# Side-chain substitutions in an antibody against a DUF2769 protein

A surface that mixes acidic and basic side chains with cysteines, glycines and aromatic rings poses a chemical problem: a binder must cover its nonpolar parts without stranding polar groups that water would otherwise satisfy. The target presenting this surface was a DUF2769 domain-containing protein from Methanoculleus, possibly a single domain of it, and the binder was an antibody Fv. All structures and effects on binding described here came from computational prediction, not from experiment.

Target sequence: MEKFEEIMRNMQRISPEEREKILEEEGRKCICGECPVYNACAKNAHEGFFCAWGKSFVCITSEEEEKCICPDCPVMADWGMKHIYHCTRGEERAQWFDQQIRK

Starting design: VH: EVQLVESGGGVVQPGGSLRLSCAASGFTIREYPMHWVRQAPGKGLEWVSVIGRYASPTYYADSVKGRFSISRDDSKNSLYLQMNSLRTEDTALYYCAKEPEGEPFHPWGNGGAMDVWGQGTTVTVSS VL: QSVLTQPPSASGTPGQRVTISCSGSSSLIEDGYVNWYQQLPGTAPKLLIYSNDNRPSGVPDRFSGSKSGTSASLAISGLQSEDEADYYCAAEDDSRQVVFGGGTKLTVL

Folding the sequences together gives this model.
Amino acid sequence: MEKFEEIMRNMQRISPEEREKILEEEGRKCICGECPVYNACAKNAHEGFFCAWGKSFVCITSEEEEKCICPDCPVMADWGMKHIYHCTRGEERAQWFDQQIRK
Amino acid sequence: EVQLVESGGGVVQPGGSLRLSCAASGFTIREYPMHWVRQAPGKGLEWVSVIGRYASPTYYADSVKGRFSISRDDSKNSLYLQMNSLRTEDTALYYCAKEPEGEPFHPWGNGGAMDVWGQGTTVTVSS
Amino acid sequence: QSVLTQPPSASGTPGQRVTISCSGSSSLIEDGYVNWYQQLPGTAPKLLIYSNDNRPSGVPDRFSGSKSGTSASLAISGLQSEDEADYYCAAEDDSRQVVFGGGTKLTVL
């Protein structure tokens, strides 16, 4: 079982209060706002934590995917995430599902 | 105890180079954005540069862009500023500074706030 | 564009309330997060207020921050002689650069 899958299953078994506390701790580690592609539109819309909450609605359409800092993000490491460009391609679970469909 | 100690200042001629160091203790430097801020004698504060957490994106003031380079060595828990092509207007007291812990899901909400400062190191650029 | 404007000086007498203004663009102030620093003579700056109105631990509650539109204010109530210092506002612009105001020299008479 992949680390991400195990963590997601364990999150379903704990109380909503415990889940919220874990997500708050992880949210403080989020570096999305420091990324070169992060812009004023996303800041003003309070977008972030794309790896868990989903891609940017309309604000981030950057072509510069080679500049992605997700590989260095502590949230990815903590959760065993494998995908990148969450801000334009979707959260980890969605990209994992898309990968399974294509195979 | 959280502390920052700058070093490496000195007197150099215009066109010269100098490397400033900032030793951090009491916290892990890569977990916080780190800044350089300078203050010319008798003048106000002028922001110079920032290096972000973990991923290390860097940003510079227009006045130093292309001449200065900020970097971090996580194994030494230290911040650096490489200053090249120095000019007389770069004469200042140089501080390093740490940002506080970010708010959940909104780390830019600090607006570049700097809660811990060193005492500074003096750079003098003169003929 | 990326400029924060402060009065160059301010003054008050012990026990009074003094305000220091900081004006700038909507992106710096209205949509932004304003920080305030105190710099005593010969010392490094000290963070007084962050994110518009939050006080770090150890800063007396007689220091307060506020903003309205494109103007931010630092208020100092119960003015004391040790409050004589330079005060700077700061904010981050859309290019991730930090902008400091020019500073306000506060004199306590």

Numbering runs sequentially along each chain. Antibody residues are marked VH or VL, and unmarked residues belong to the target. Each mutant was built from and compared with the working design, the best design up to that point.

## 1. VH Arg53Pro and VH Tyr54Leu

With VH Arg53Pro and VH Tyr54Leu in CDR-H2, the mutant was expected to be a much weaker binder. VH Arg53 had hydrogen-bonded to the backbone of Arg28 and Cys30 and engaged Glu34 through both a salt bridge and its own backbone, while VH Tyr54 lay against Pro74. The mutant could not be placed reliably. Proline lacks both a charge and a backbone NH, making it a plausible cause, although the substitutions were not separated.

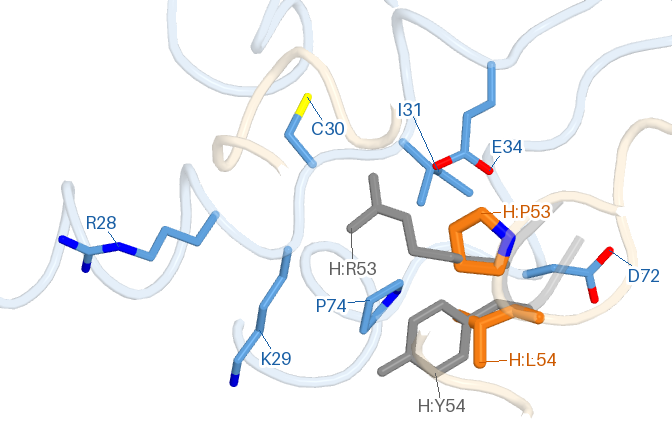
VH Arg53Pro and VH Tyr54Leu are laid onto the earlier pose near Arg28, Cys30, Glu34 and Pro74, with old side chains gray, new ones orange and target residues blue. Throughout, dashed lines are the polar contacts of just the one model drawn; a bond that most other predictions lack is treated as absent in the text.

## 2. VH Ala55Tyr and VL Asp31Gln

VH Ala55Tyr with VL Asp31Gln gave a mutant expected to be a weaker binder. VH Ala55 had rested against Ile69, whereas VL Asp31 only grazed Lys43 and Asn44. A bulky ring may have crowded the alanine's site, but no dependable binding geometry emerged to support this.

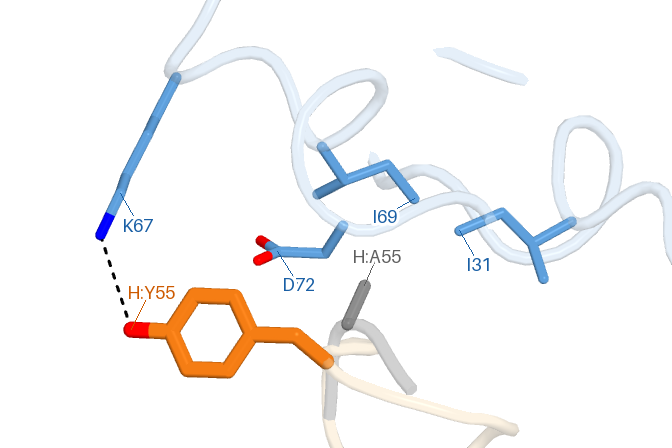
VH Ala55Tyr is shown with Ile31, Lys67, Ile69 and Asp72.

## 3. VH Phe105Tyr and VH Gly109Arg

The CDR-H3 substitutions VH Phe105Tyr and VH Gly109Arg were expected to make a stronger binder, and the mutant became the working design. The tyrosine kept the phenylalanine's contacts with Leu23, Glu24, Gly27, Phe49 and Trp53, including a backbone-to-backbone hydrogen bond with Gly27. Where the glycine had made no lasting contact, VH Arg109 lay against His46 and hydrogen-bonded to it and to the Lys43 backbone.

VH His106 also gained a hydrogen bond to the His46 backbone and contact with Trp53, and VH Pro107 met Arg28, while VH Trp108 left Lys43. The arginine's reach and hydrogen-bond donors offered a likely explanation, though neither substitution was tested alone.

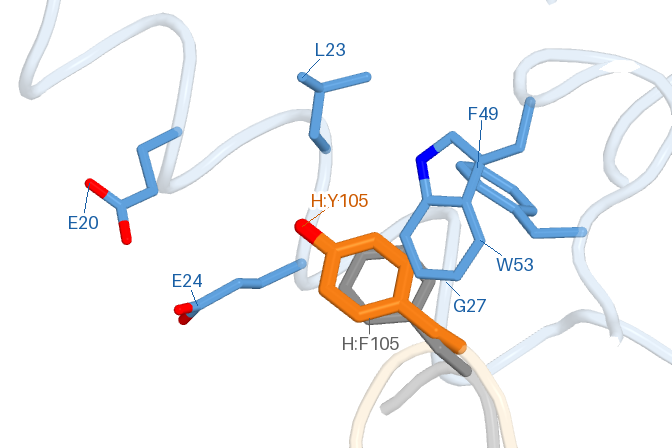
VH Phe105Tyr is shown among Leu23, Glu24, Gly27, Phe49 and Trp53.

## 4. VH Gly102Glu and VL Arg96Phe

Combining VH Gly102Glu with VL Arg96Phe was expected to yield a far weaker binder. VH Gly102 had brushed Arg28, and VL Arg96 had hydrogen-bonded to the backbone of Gly33, Cys35 and Tyr38. Phenylalanine cannot supply those bonds, and glutamate may have strained a loop shaped around glycine. Without a credible model of the complex, the cause remained open.

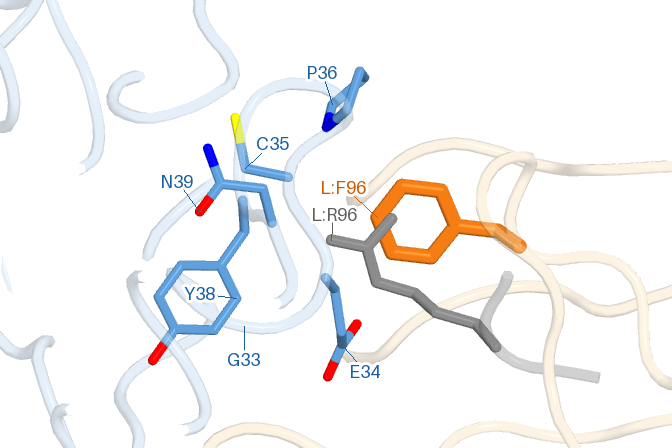
VL Arg96Phe is shown beside Gly33, Glu34, Cys35 and Tyr38.

## 5. VH Tyr54Val, VL Asp94Trp and VL Arg96Ile

A mutant carrying VH Tyr54Val, VL Asp94Trp and VL Arg96Ile was expected to be a much weaker binder. It shortened the side chain facing Pro74, put a large ring where an aspartate had skimmed Ala40 and Lys43, and removed the hydrogen-bond donors of VL Arg96. Its position on the target was uncertain, so none of these could be singled out.

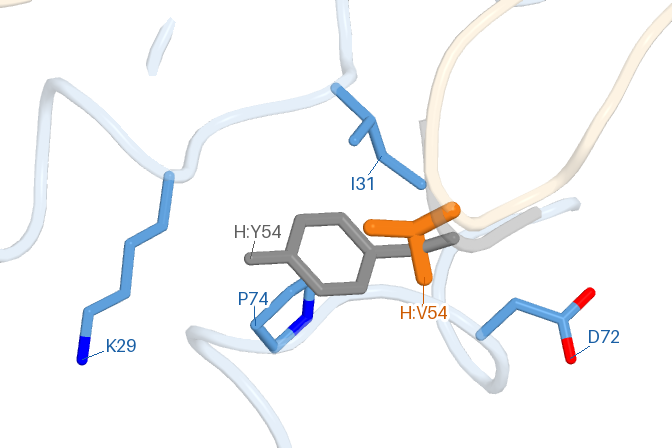
VH Tyr54Val is shown with Lys29, Ile31, Asp72 and Pro74.

## 6. VH Arg53Val, VL Tyr33Ser and VL Asp94Tyr

VH Arg53Val, VL Tyr33Ser and VL Asp94Tyr together led to the expectation of a far weaker binder. The VL residues had been peripheral, VL Tyr33 near His46 and VL Asp94 near Ala40 and Lys43. Valine could reproduce neither the Glu34 salt bridge of VH Arg53 nor its bonds to the Arg28 and Cys30 backbone. That loss probably contributed, although the mutant yielded no trustworthy complex.

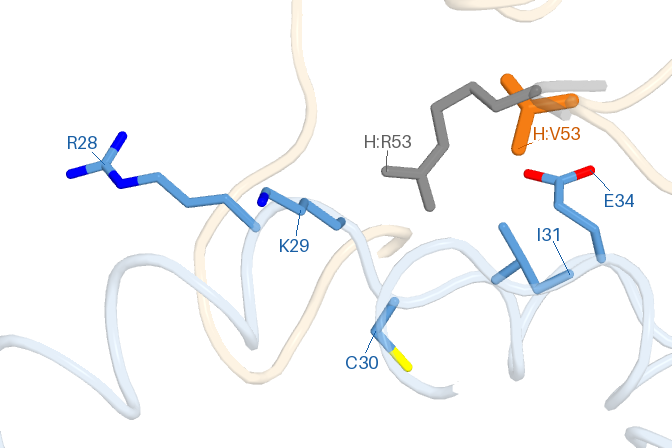
VH Arg53Val is shown with Arg28, Cys30, Ile31 and Glu34.

## 7. VH Glu31Asp, VH Gly52Lys and VL Ser95Asn

The mutant with VH Glu31Asp, VH Gly52Lys and VL Ser95Asn was expected to be a stronger binder and replaced the working design. VH Lys52 lay against Glu34, which the glycine had scarcely reached, and VH Tyr54 gained contact with Ile31. The other substituted positions had no persistent target contact before or after. A long, positive side chain plausibly suited acidic Glu34, but no salt bridge appeared and the lysine's effect was not isolated.

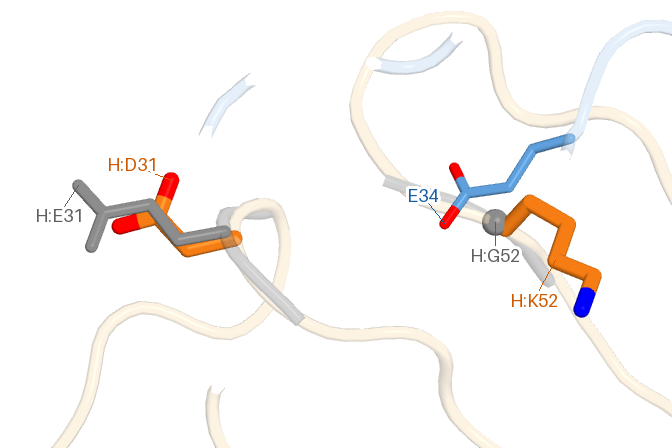
VH Gly52Lys and VH Glu31Asp are shown with the target's Glu34.

## 8. VH Ala55Arg and VH Trp108Leu

From VH Ala55Arg and VH Trp108Leu, a much weaker binder was expected. VH Arg55 kept the Ile69 contact and added a salt bridge to Asp72, and VL Tyr33 reached Lys43. However, VH Trp108 had spanned Cys30, Cys32, Gly33, Tyr38 and Gly48, and leucine retained only Gly33 and Tyr38. VH His106 also lost Trp53, and VH Pro107 lost Arg28. The broad indole probably supported the loop in a way that the new salt bridge could not replace.

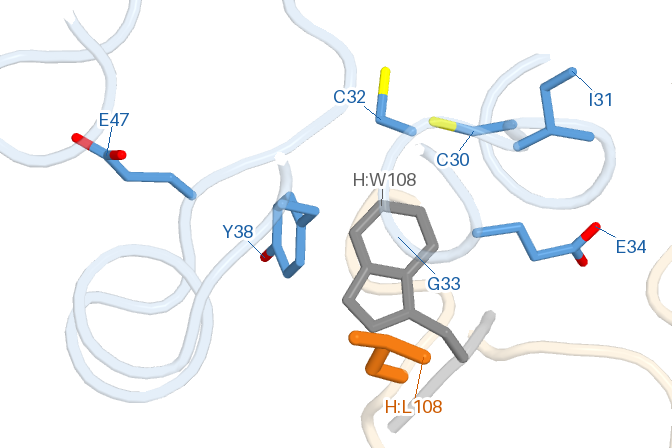
VH Trp108Leu is shown with Cys30, Cys32, Gly33 and Tyr38.

## 9. VH Trp108Phe and VL Arg96Met

Pairing VH Trp108Phe with VL Arg96Met produced a mutant expected to be a far weaker binder. Of the tryptophan's partners, phenylalanine kept only Tyr38. The methionine touched Glu34 instead of bonding to the Cys35 and Tyr38 backbone, while VH Pro107 lost Arg28 and VH Arg109 lost His46. Together with mutant 8, this suggested that VH position 108 needed the indole's size, beyond being nonpolar or aromatic.

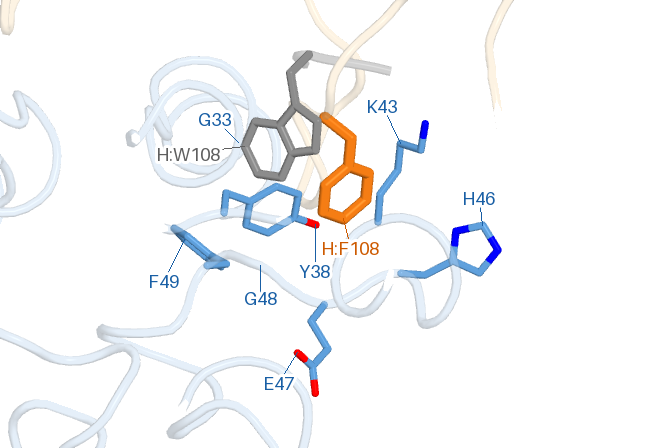
VH Trp108Phe is shown with Gly33, Tyr38, His46 and Gly48.

## 10. VH Lys52Tyr, VH Tyr105Phe and VH Arg109Pro

VH Lys52Tyr, VH Tyr105Phe and VH Arg109Pro were jointly expected to give a much weaker binder. VH Tyr52 still met Glu34, but without a positive charge. VH Phe105 kept its packing but lacked the bonds that tyrosine made in the working design to the Glu24 and Gly27 backbone. VH Pro109 lost the arginine's hold on His46, and VH His106 lost contact with His46 and Trp53. New interactions of VH Pro107 with Gly48 and VL Arg96 with the Glu34 backbone apparently could not offset this loosening of CDR-H3.

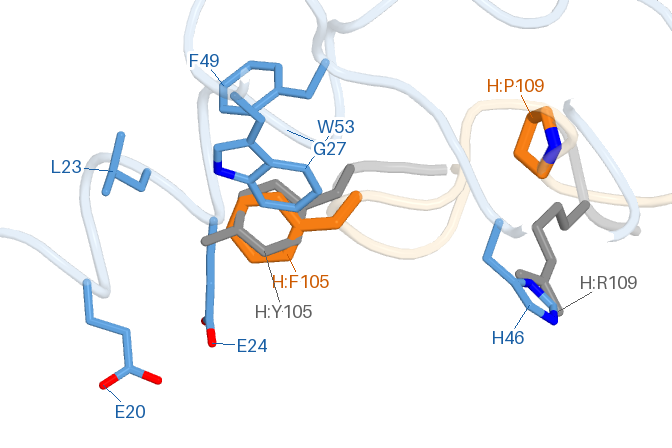
VH Tyr105Phe and VH Arg109Pro are shown with Glu24, Gly27, His46, Phe49 and Trp53.

## 11. VH Lys52Gly, VH Tyr54Arg and VH Tyr105Ala

With VH Lys52Gly, VH Tyr54Arg and VH Tyr105Ala, the expectation was a far weaker binder. The substitutions removed the lysine beside Glu34, put a charge where a ring had covered Ile31 and Pro74, and left only a methyl group to face Leu23, Phe49 and Trp53. Lost nonpolar packing was a reasonable explanation, but the modelled complex was too uncertain to confirm it.

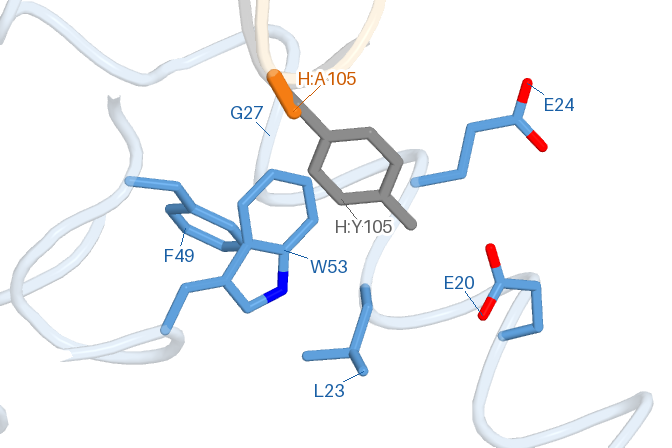
VH Tyr105Ala is shown among Leu23, Glu24, Gly27, Phe49 and Trp53.

## 12. VH Tyr59Lys and VH Pro104Gln

The VH Tyr59Lys and VH Pro104Gln mutant was expected to be a much weaker binder. VH Tyr59 had only light contact with Glu34, Cys35 and Pro36, whereas VH Pro104 sat against Glu24 and Arg28. No reliable placement was found. Proline restricts the backbone, so its replacement may have unsettled the neighboring VH Tyr105.

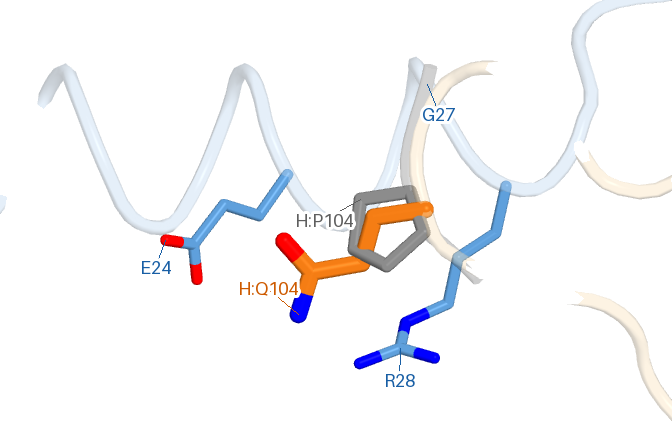
VH Pro104Gln is shown beside Glu24, Gly27 and Arg28.

## 13. VH Pro33Gly, VH Arg53Gly and VH Tyr105Phe

Introducing VH Pro33Gly, VH Arg53Gly and VH Tyr105Phe was expected to make a weaker binder. Neither glycine held the target, which removed a slight Glu34 contact at VH position 33 and the whole network of VH Arg53. VH Phe105 kept its packing and Gly27 bond but lost the bond to the Glu24 backbone.

Contacts with Ile31, Ile69 and the Cys35 backbone were lost elsewhere. However, VH Tyr54 reached Lys29, VH Pro57 met Glu34, and VH Tyr59 hydrogen-bonded to Glu34. This rearrangement may explain why the penalty was milder than for the mutants with proline or valine at VH position 53.

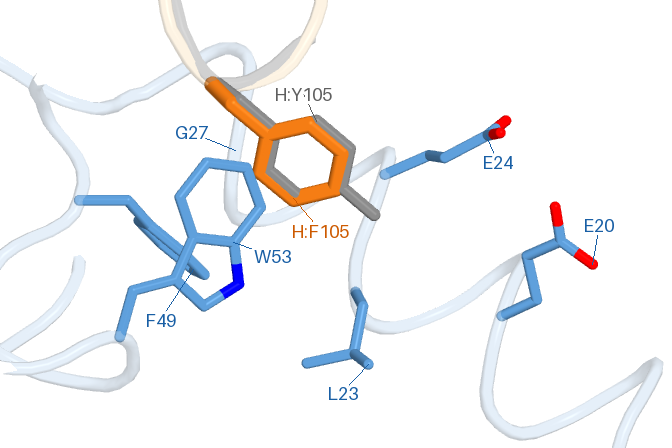
VH Tyr105Phe is shown with Leu23, Glu24, Gly27, Phe49 and Trp53.

## 14. VH Ile29Phe and VL Asn54Lys

VH Ile29Phe with VL Asn54Lys gave a mutant expected to be a stronger binder, which was adopted as the working design. Neither position made sustained target contact before or after. VH Arg53 and VH Tyr54 gained Lys29 and VH Ala55 gained Asp72, while packing loosened between VH Arg53 and Glu34 and between VH His106 and His46. An indirect effect on loop position was possible, but the contacts did not explain the gain.

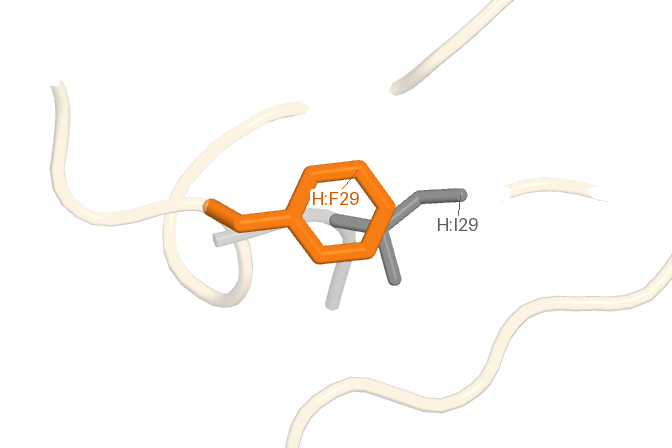
VH Ile29Phe is shown with no target residue close enough to be drawn.

## 15. VL Arg96Phe and VL Gln97Arg

The mutant bearing VL Arg96Phe and VL Gln97Arg was expected to be about as strong a binder as the working design, which was retained. The phenylalanine exchanged a hydrogen bond to the Gly33 backbone for contact with Glu34, and VH Arg109 lost its bond to the Lys43 backbone. VL position 97 stayed clear of the target. VL Arg96 thus appeared replaceable here. This cast suspicion on VH Gly102Glu in mutant 4, although the background differed and VL Arg97 preserved the loop's charge.

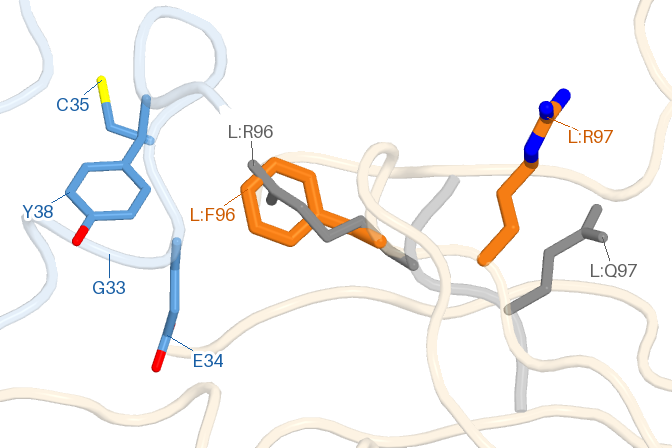
VL Arg96Phe and VL Gln97Arg are shown with Gly33, Glu34, Cys35 and Tyr38.

## 16. VH Pro104Leu, VH Pro107Met and VH Arg109Ile

VH Pro104Leu, VH Pro107Met and VH Arg109Ile were expected to produce a far weaker binder. VH Leu104 left the proline's partners, Glu24 and Arg28, and only brushed His46. VH Met107 shifted from Arg28 and Cys30 to Lys43 and His46, and VH Ile109 kept none of the arginine's contacts. Despite some new contacts elsewhere, VH Tyr105 lost Leu23, VH Glu101 lost Arg28 and VH Arg53 lost Lys29. Removing the prolines and the arginine together probably displaced CDR-H3.

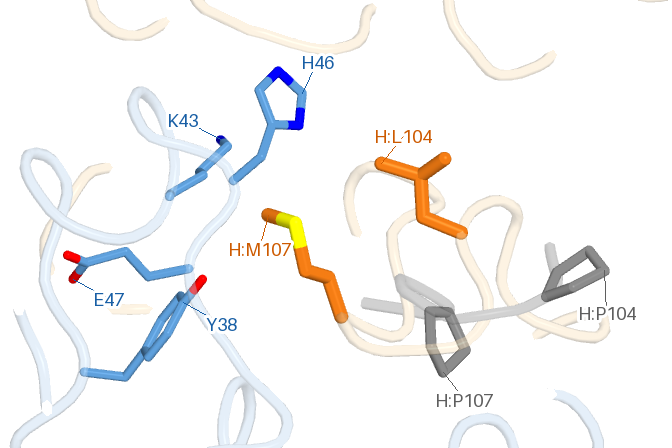
VH Pro107Met and VH Pro104Leu are shown near Tyr38, Lys43, His46 and Glu47, with the old binder laid onto the new pose.

## Final design and requirements of the site

The best design was mutant 14, which accumulated VH Ile29Phe, Glu31Asp, Gly52Lys, Phe105Tyr and Gly109Arg with VL Asn54Lys and Ser95Asn. It was expected to be a much stronger binder than the starting design, and its interface was predicted with moderate confidence.

Final design: VH: EVQLVESGGGVVQPGGSLRLSCAASGFTFRDYPMHWVRQAPGKGLEWVSVIKRYASPTYYADSVKGRFSISRDDSKNSLYLQMNSLRTEDTALYYCAKEPEGEPYHPWRNGGAMDVWGQGTTVTVSS VL: QSVLTQPPSASGTPGQRVTISCSGSSSLIEDGYVNWYQQLPGTAPKLLIYSNDKRPSGVPDRFSGSKSGTSASLAISGLQSEDEADYYCAAEDDNRQVVFGGGTKLTVL

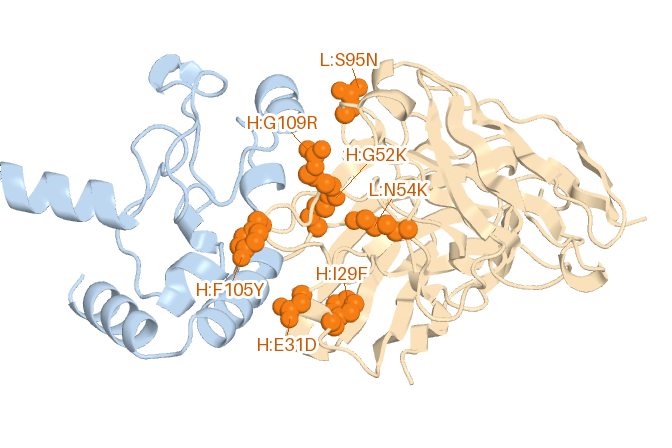
The whole final complex is shown with the target pale blue, the binder pale orange and side chains that differ from the start as orange spheres.

Although substitutions were always tested in groups, the predictions favored an interface centered on CDR-H3. It used an aromatic ring, preferably tyrosine, at VH 105 against Leu23, Phe49 and Trp53, and tryptophan at VH 108 across Cys30, Cys32, Gly33, Tyr38 and Gly48. VH His106 and a long hydrogen-bond donor, arginine, at VH 109 held the His46 region. Arg28 was met by prolines at VH 104 and 107, a salt bridge from VH Glu101 and a backbone hydrogen bond from VH Gly102.

In CDR-H2, the predictions favored lysine at VH 52 beside Glu34, arginine at VH 53 for the Arg28 and Cys30 backbone, tyrosine at VH 54 over Ile31 and Pro74, and a small residue at VH 55. VL 96 appeared more tolerant, at least in the final background. The predictions argued against shrinking the aromatic side chains at VH 54, 105 and 108, replacing the CDR-H3 prolines or VH Gly102, and removing the hydrogen-bond donors at VH 53 and 109.